Binder mutations against benzoate 1,2-dioxygenase small subunit

The target is the small subunit of bacterial benzoate 1,2-dioxygenase.

Target sequence: MAIDIQLLAQVADCLLEEAACLDQRRWDDWLALYEDDCVFWLPAWDDDDVLNEDPDTQLSLIYLEGKPRLEERIWRIRSGLSSSLLRMPRVTHLVTNVRLAGARDGCQLVSANFQTDAFKHDEKRVDFFFGTYRYALRRRAEGFGIVHKKVVINNDIIPRQLDVFSV

Starting minibinder sequence: GEEERRRRLRELRGDDVEYVREFRAKNPRPITAKDIVDFMRENYGDVISESELDYIYDVFSKSKQLPYSNPYDLYDNIIRILEKQ

Backbone model:
């Protein structure tokens, strides 16, 4: 089946812009990518190696419903309240394998792989996070807005400083 | 009642930094399901039942990915799960 190259390039640009905002600590630009009714969700794995896919009854690593929750998270990051007193790590996002995954409810669905390397200068340690992205994107006048970002982290042991900039 | 319970649990949504700091001071090691339940019983036992605490224990003890490093997400899970009961 032929791939819509223009659409693929446009959705990939959205994912890559998000990653750049986080890498460059451009918090307001990052927030602007998200729709008011967005969901930002990292489900957790259970001890039977089954992903918890019901955030209302099962554990999530992060579940932020609505843009005000993302704004509050960024406020905490800017103020140093996030993750206790740890300094912000130097992060680099690698986003690959971007694929169009159909459309639903007026949104373009997109899948991708990711790896984020996070250097914690105070501890001289590299933490990394890796797994998969699933996005629902709503077309805007220019580009796309993020309606839903689901991130599955494949590590069992989560490094101490997991936040929105880690994924 | 339900209004007081809702008010008390809203405190956990990270609107009050002091609760977060106190929890971390008491739990410097990785957080376990027991630590969570003990904290909730001690501070919110008057508005949360023992059966609800058992449910929280069951949910948290099944995860491969505890302990959390971000207490705001920990408390948001607790509130969300309890509100959906």
């Amino acid at each position: 089946m032929a791939i819509d190259i223009q659409l693929l390039a446009q959705v990939a640009d959205c994912l890559l812009e998000e990653a750049a905002c986080l890498d460059q600590r451009r918090w307001d630009d990052w927030l602007a990518l998200y729709e008011d009714d967005c969901v930002f969700w990292l489900p957790a794995w259970d001890d039977d190696d089954v992903l918890n896919e019901d955030p209302d009854t099962q554990l999530s690593l992060i579940y932020l419903e609505g843009k005000p929750r993302l704004e509050e998270r960024i406020w905490r990051i800017r103020s140093g309240l996030s993750s206790s007193l740890l300094r912000m790590p130097r992060v680099t996002h690698l986003v690959t394998n971007v694929r169009l995954a159909g459309a639903r409810d007026g949104c373009q669905l997109v899948s991708a792989n990711f790896q984020t390397d996070a250097f914690k200068h105070d501890e001289k340690r590299v933490d990394f996070f890796f797994g998969t992205y699933r996005y629902a994107l709503r077309r805007r006048a220019e580009g796309f807005g993020i309606v839903h970002k689901k991130v599955v982290i494949n590590n069992d042991i989560i490094p101490r400083q997991l936040d929105v900039f880690s994924v | 009642g339900e209004e007081e319970r809702r008010r008390r649990l809203r405190e956990l949504r990270g609107d009050d930094v002091e609760y977060v700091r106190e929890f971390r001071a008491k739990n410097p090691r990785p957080i376990t399901a027991k630590d969570i339940v003990d904290f909730m019983r001690e501070n919110y036992g008057d508005v949360i039942s023992e059966s609800e605490l058992d449910y929280i224990y069951d949910v948290f003890s099944k995860s491969k990915q505890l302990p959390y490093s971000n207490p705001y997400d920990l408390y948001d899970n607790i509130i969300r799960i309890l509100e959906k009961q």

All structures and binding effects here are model predictions, so experiments might tell a different story.

1. What happens to binding if we introduce I81N? In the starting design, our first reference, I81 on the binder's fourth helix rests against target T57. Predicted binding decreases, so the mutation is dropped. Asparagine only grazes target D56 and T57, which suggests that this loop is better served by a nonpolar side chain.

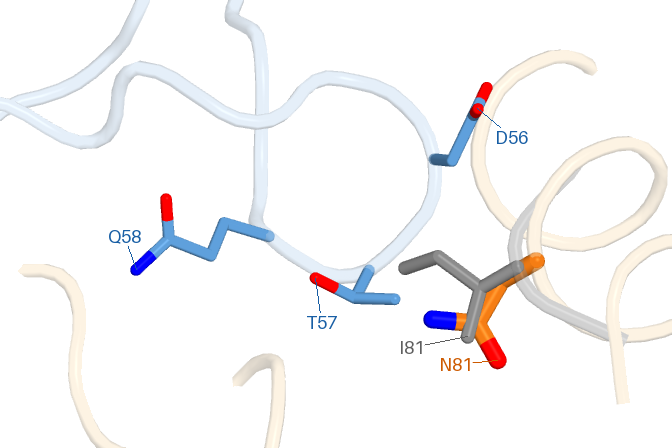
I81N beside target D56, T57 and Q58, with the old side chain in gray, the new one in orange and target residues in blue. These views use one predicted model apiece and draw its polar contacts as dashes; the text goes by what most predictions agree on, which may be fewer bonds.

2. Is the D73P mutant predicted to be a poorer binder than the reference? Binder D73, also on helix 4, touches target I62 and forms a salt bridge with target R73. Yes, it is modelled as poorer, and D73 stays. Proline still meets I62 but cannot pair with the arginine. It also lacks the backbone NH that a helix relies on, which may add to the cost.

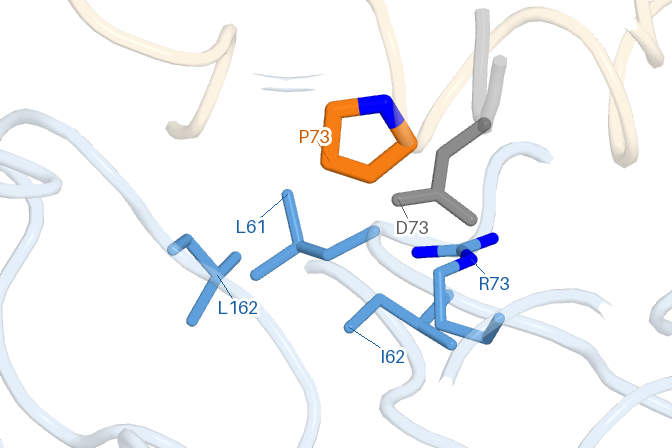
D73P with target L61, I62, R73 and L162.

3. Does S69I affect binding? S69, in the binder loop before helix 4, hydrogen bonds to the target backbone at R160, Q161 and L162. It seems to: predicted binding improves greatly, and this mutant becomes the reference. Isoleucine gives up those bonds and settles against target L59 and L61. Burying a hydrophobic side chain against leucines probably pays more than polar bonds that must compete with water.

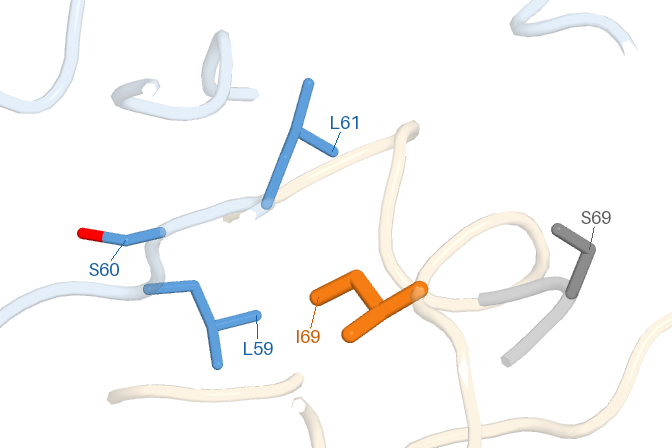
S69I near target L59, S60 and L61, with the old binder laid onto the new pose.

4. Suppose we make S63I: how does binding respond? S63 lies in the same binder loop, touching target L59 and hydrogen bonding to the backbone of target W45. Computed binding falls sharply, so serine stays. Isoleucine contacts target D46 and L59 but has no hydroxyl to offer W45. A small polar side chain may be what seats this end of the loop.

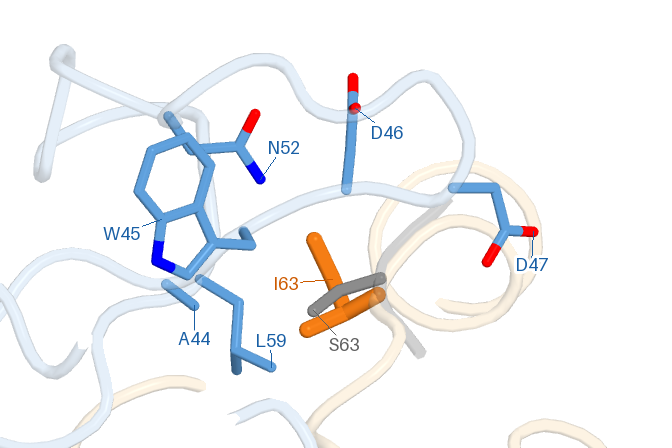
S63I among target W45, D46, D47 and L59.

5. Is the mutant with D16L and N70D predicted to bind less well than the reference? Binder D16, on helix 1, has no lasting target contact, while loop residue N70 hydrogen bonds to the backbone of target L162. No, it is predicted to bind better, and both mutations carry forward. Neither new residue makes a steady contact, although binder Q65 now leans on target D156. The contacts do not explain the gain or show which mutation supplies it.

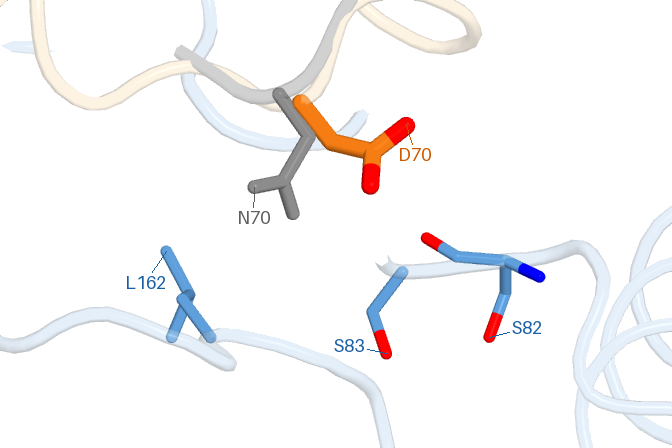
N70D with target S82, S83 and L162.

6. Do V59T and D73Q change binding? Binder V59, on helix 3, touches target Q58, and binder D73 pairs with target R73. They seem to: modelled binding weakens greatly, and neither is kept. Threonine still touches Q58, while glutamine meets target L61 and I62 and bonds to the backbone of target Y63. As with proline, the salt bridge is gone. That is a plausible cause, though V59T may contribute.

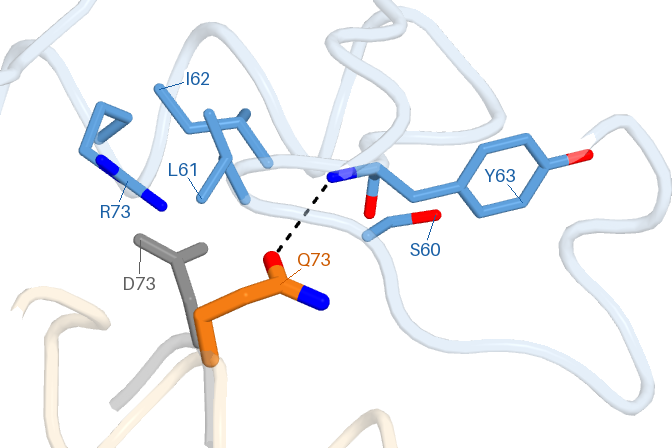
D73Q with target L61, I62, Y63 and R73.

7. What do K64R and D76G do to binding? Binder loop residue K64 pairs with target D156 and makes a backbone hydrogen bond to target D47, while D76 on helix 4 pairs with target R69. Predicted binding stays about level, and the reference stands. Arginine lies against D47 and bonds to its backbone, and glycine makes no lasting contact. Both salt bridges vanish, so neither appears essential.

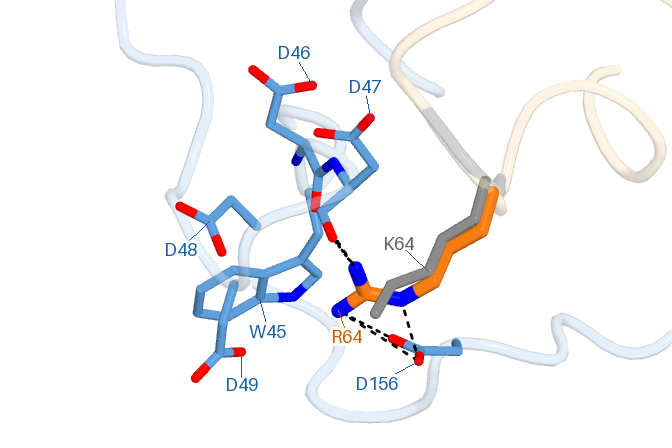
K64R near target D46, D47, D49 and D156.

8. Is the mutant with R13Y and I81R modelled as a weaker binder? Binder R13, on helix 1, pairs with target E72 but sits near the like charge of target R76. Binder I81 now just brushes target D56. Yes, it is expected to be weaker, and it is set aside. Tyrosine barely reaches R76, and the new arginine bonds to the target backbone at P55 and Q58. Binder R80 and K84 lose packing against that loop, hinting that arginine disturbs its neighbors, though R13Y could share the cost.

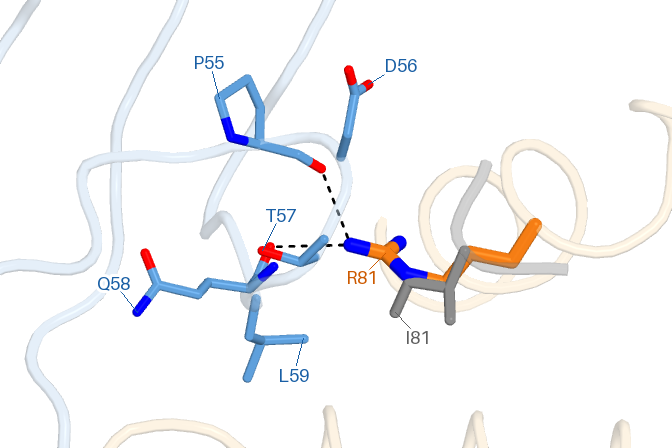
I81R along the target loop from P55 to L59.

9. Do N77L and R80Y make a difference? On helix 4, N77 touches target L59 and bonds to the backbone of target S60, while R80 bonds to the backbone of target P55 and lies against target D56 and Y63. Apparently so: predicted binding is far weaker, and both are discarded. Leucine rests on S60, and tyrosine hydrogen bonds to D56 while still touching Y63. Both bonds to the target backbone are lost, and the new contacts probably cannot replace them.

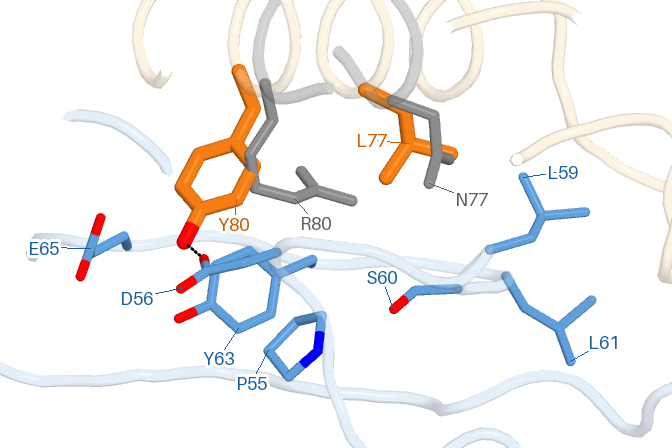
R80Y and N77L with target P55, D56, L59, S60 and Y63.

10. If we introduce L74I and I81L, what happens to binding? Both sit on helix 4, where L74 has no steady target contact and I81 only grazes target D56. Predicted binding increases, making this the reference. Leucine at 81 sits against target T57, and binder R80 gains salt bridges to target D56 and E65. Leucine's shape may fit this loop better, although an indirect effect of L74I cannot be excluded.

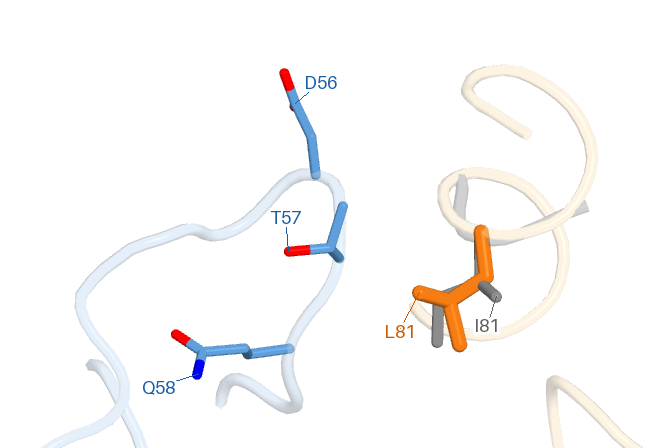
I81L beside target D56, T57 and Q58.

11. Are D35E and K64P predicted to give a poorer binder? Binder D35, on helix 2, makes no lasting target contact, and K64 still engages target D47 and D156. No, the mutant is modelled as roughly equivalent, so the reference is unchanged. Glutamate stays out of contact, while proline nestles against target D46, D47 and D156. Despite these acidic surroundings, position 64 does not seem to need a positive charge.

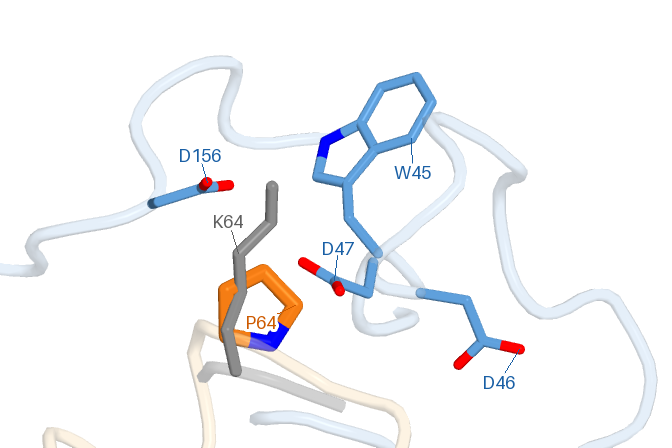
K64P with target W45, D46, D47 and D156.

12. Is binding sensitive to V59H with S63R? Binder V59 now lies across target T57, Q58 and L59, and binder S63 bonds to the backbone of target W45. It seems so: computed binding drops steeply, and neither mutation is kept. Histidine trades valine's packing for a bond to the T57 backbone. Arginine touches target D46 and L59 but loses the W45 bond, just as S63I does, which points to that bond without clearing V59H.

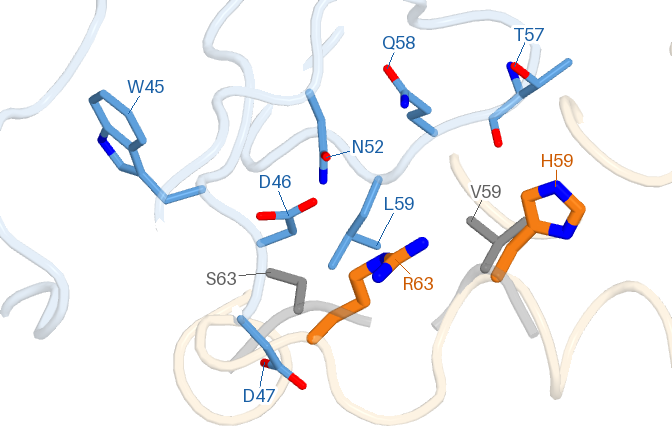
S63R and V59H with target W45, D46, T57 and L59.

13. What becomes of binding with R80P and L81E? Binder R80 pairs with target D56 and E65 and hydrogen bonds to target Y63, while binder L81 rests on target T57. Predicted binding decreases greatly, so the reference holds. Proline scarcely reaches Y63, and glutamate finds no steady partner. Lost contacts, a proline in the helix and a negative charge near D56 could all play a part.

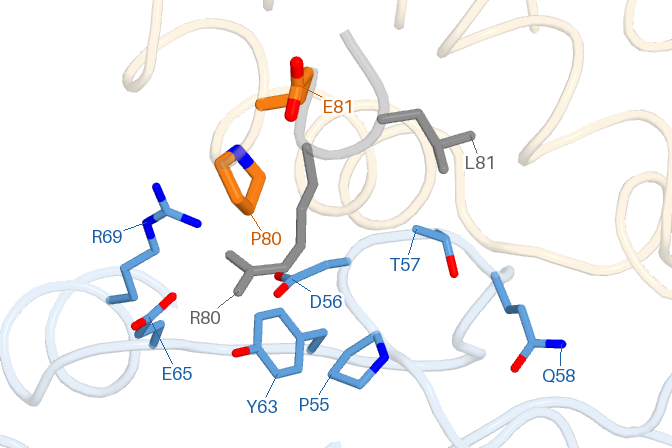
R80P and L81E with target D56, T57, Y63 and E65.

14. Is the K62N and D73Y mutant modelled as weaker than the reference? Binder K62, at the end of helix 3, shares a backbone-to-backbone hydrogen bond with target D47, and binder D73 pairs with target R73. Yes, it is predicted to be much weaker, and it is dropped. The binder shifts its pose, with tyrosine against target L61 and I158 and bonded to the target backbone at P159 and L162. Asparagine only skims target D46, and binder S63 loses its bond to target W45. The bulky ring may displace the binder, though K62N could also loosen it.

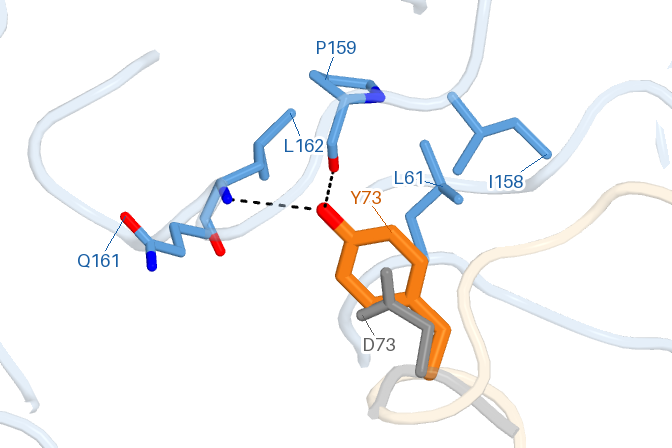
D73Y near target L61, I158, P159 and L162, with the old binder laid onto the new pose.

15. Do Y55N and N77F alter binding? Binder Y55, on helix 3, lightly touches target D56 and T57, and binder N77 bonds to the backbone of target S60. They appear to: modelled binding weakens sharply, and neither carries forward. The new asparagine makes no steady contact, while phenylalanine spreads over target T57, Q58 and L59. As with N77L, packing seems a poor substitute for the S60 bond, but neither mutant isolates position 77.

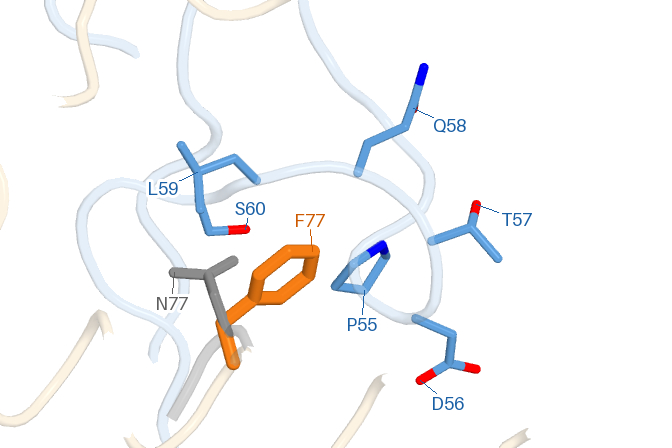
N77F along the target loop from P55 to S60.

16. Say we introduce S61K and L81T: where does binding go? Binder S61, on helix 3, just brushes target D47, and binder L81 contacts target T57. Predicted binding goes down, so the reference stays. Lysine remains at the fringe of D47, while threonine loses T57 and only grazes target D56. This echoes I81N and suggests that a short polar residue covers the spot poorly.

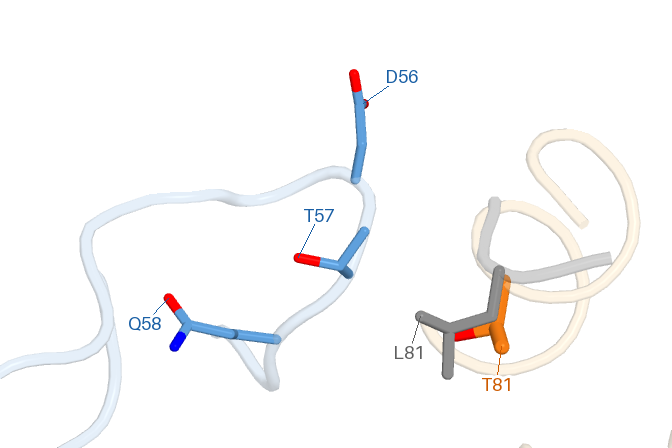
L81T beside target D56, T57 and Q58.

17. Are R13S and K64N predicted to make a poorer binder? Binder R13 and K64 form salt bridges with target E72 and D156, respectively. No, computed binding is about the same, and the reference is retained. Serine has no lasting contact, and asparagine keeps just the backbone bond to target D47. Both salt bridges disappear, as do those of binder R80, so these charge pairs probably add little.

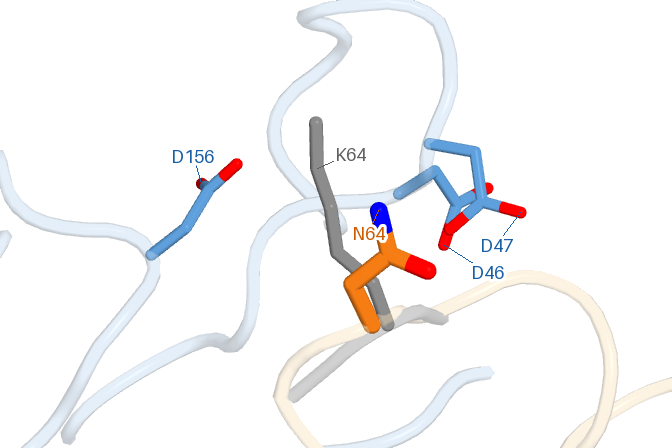
K64N with target D46, D47 and D156.

The best design overall is mutant 10, which carries D16L, S69I, N70D, L74I and I81L. It is predicted to bind far better than the start, and its interface is modelled with confidence.

Final sequence: GEEERRRRLRELRGDLVEYVREFRAKNPRPITAKDIVDFMRENYGDVISESELDYIYDVFSKSKQLPYIDPYDIYDNIIRLLEKQ

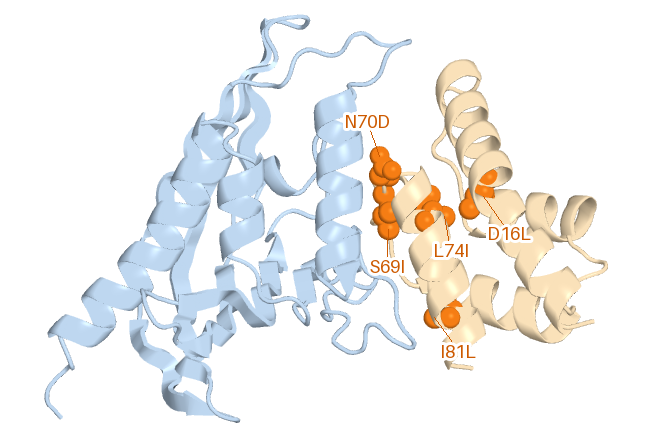
The whole final complex, with the target in pale blue, the binder in pale orange and side chains that differ from the start as orange spheres.

The predictions favor a binder that covers target L59 and L61 with hydrophobic side chains and hydrogen bonds to the target backbone nearby. The clearest preferences are in the binder loop, with isoleucine at 69 against those leucines and serine at 63 bonded to target W45. Binder V59, F60 and L66 add packing on L59, and binder Q65 bonds to the target backbone at W45 and N155, though no mutant tests these on their own.

On helix 4, the predictions favor aspartate at 73 opposite target R73 and a nonpolar residue such as leucine at 81 against target T57. Asparagine at 77, bonded to target S60, and arginine at 80, against target Y63, also look valuable, though that evidence comes from paired mutations. Binder positions 13, 64 and 76 appear able to give up their salt bridges.

The choices to avoid, by these predictions, are bulky residues at 63, replacing the acid at 73, hydrophobic residues at 77, polar or charged residues at 81, and proline within helix 4.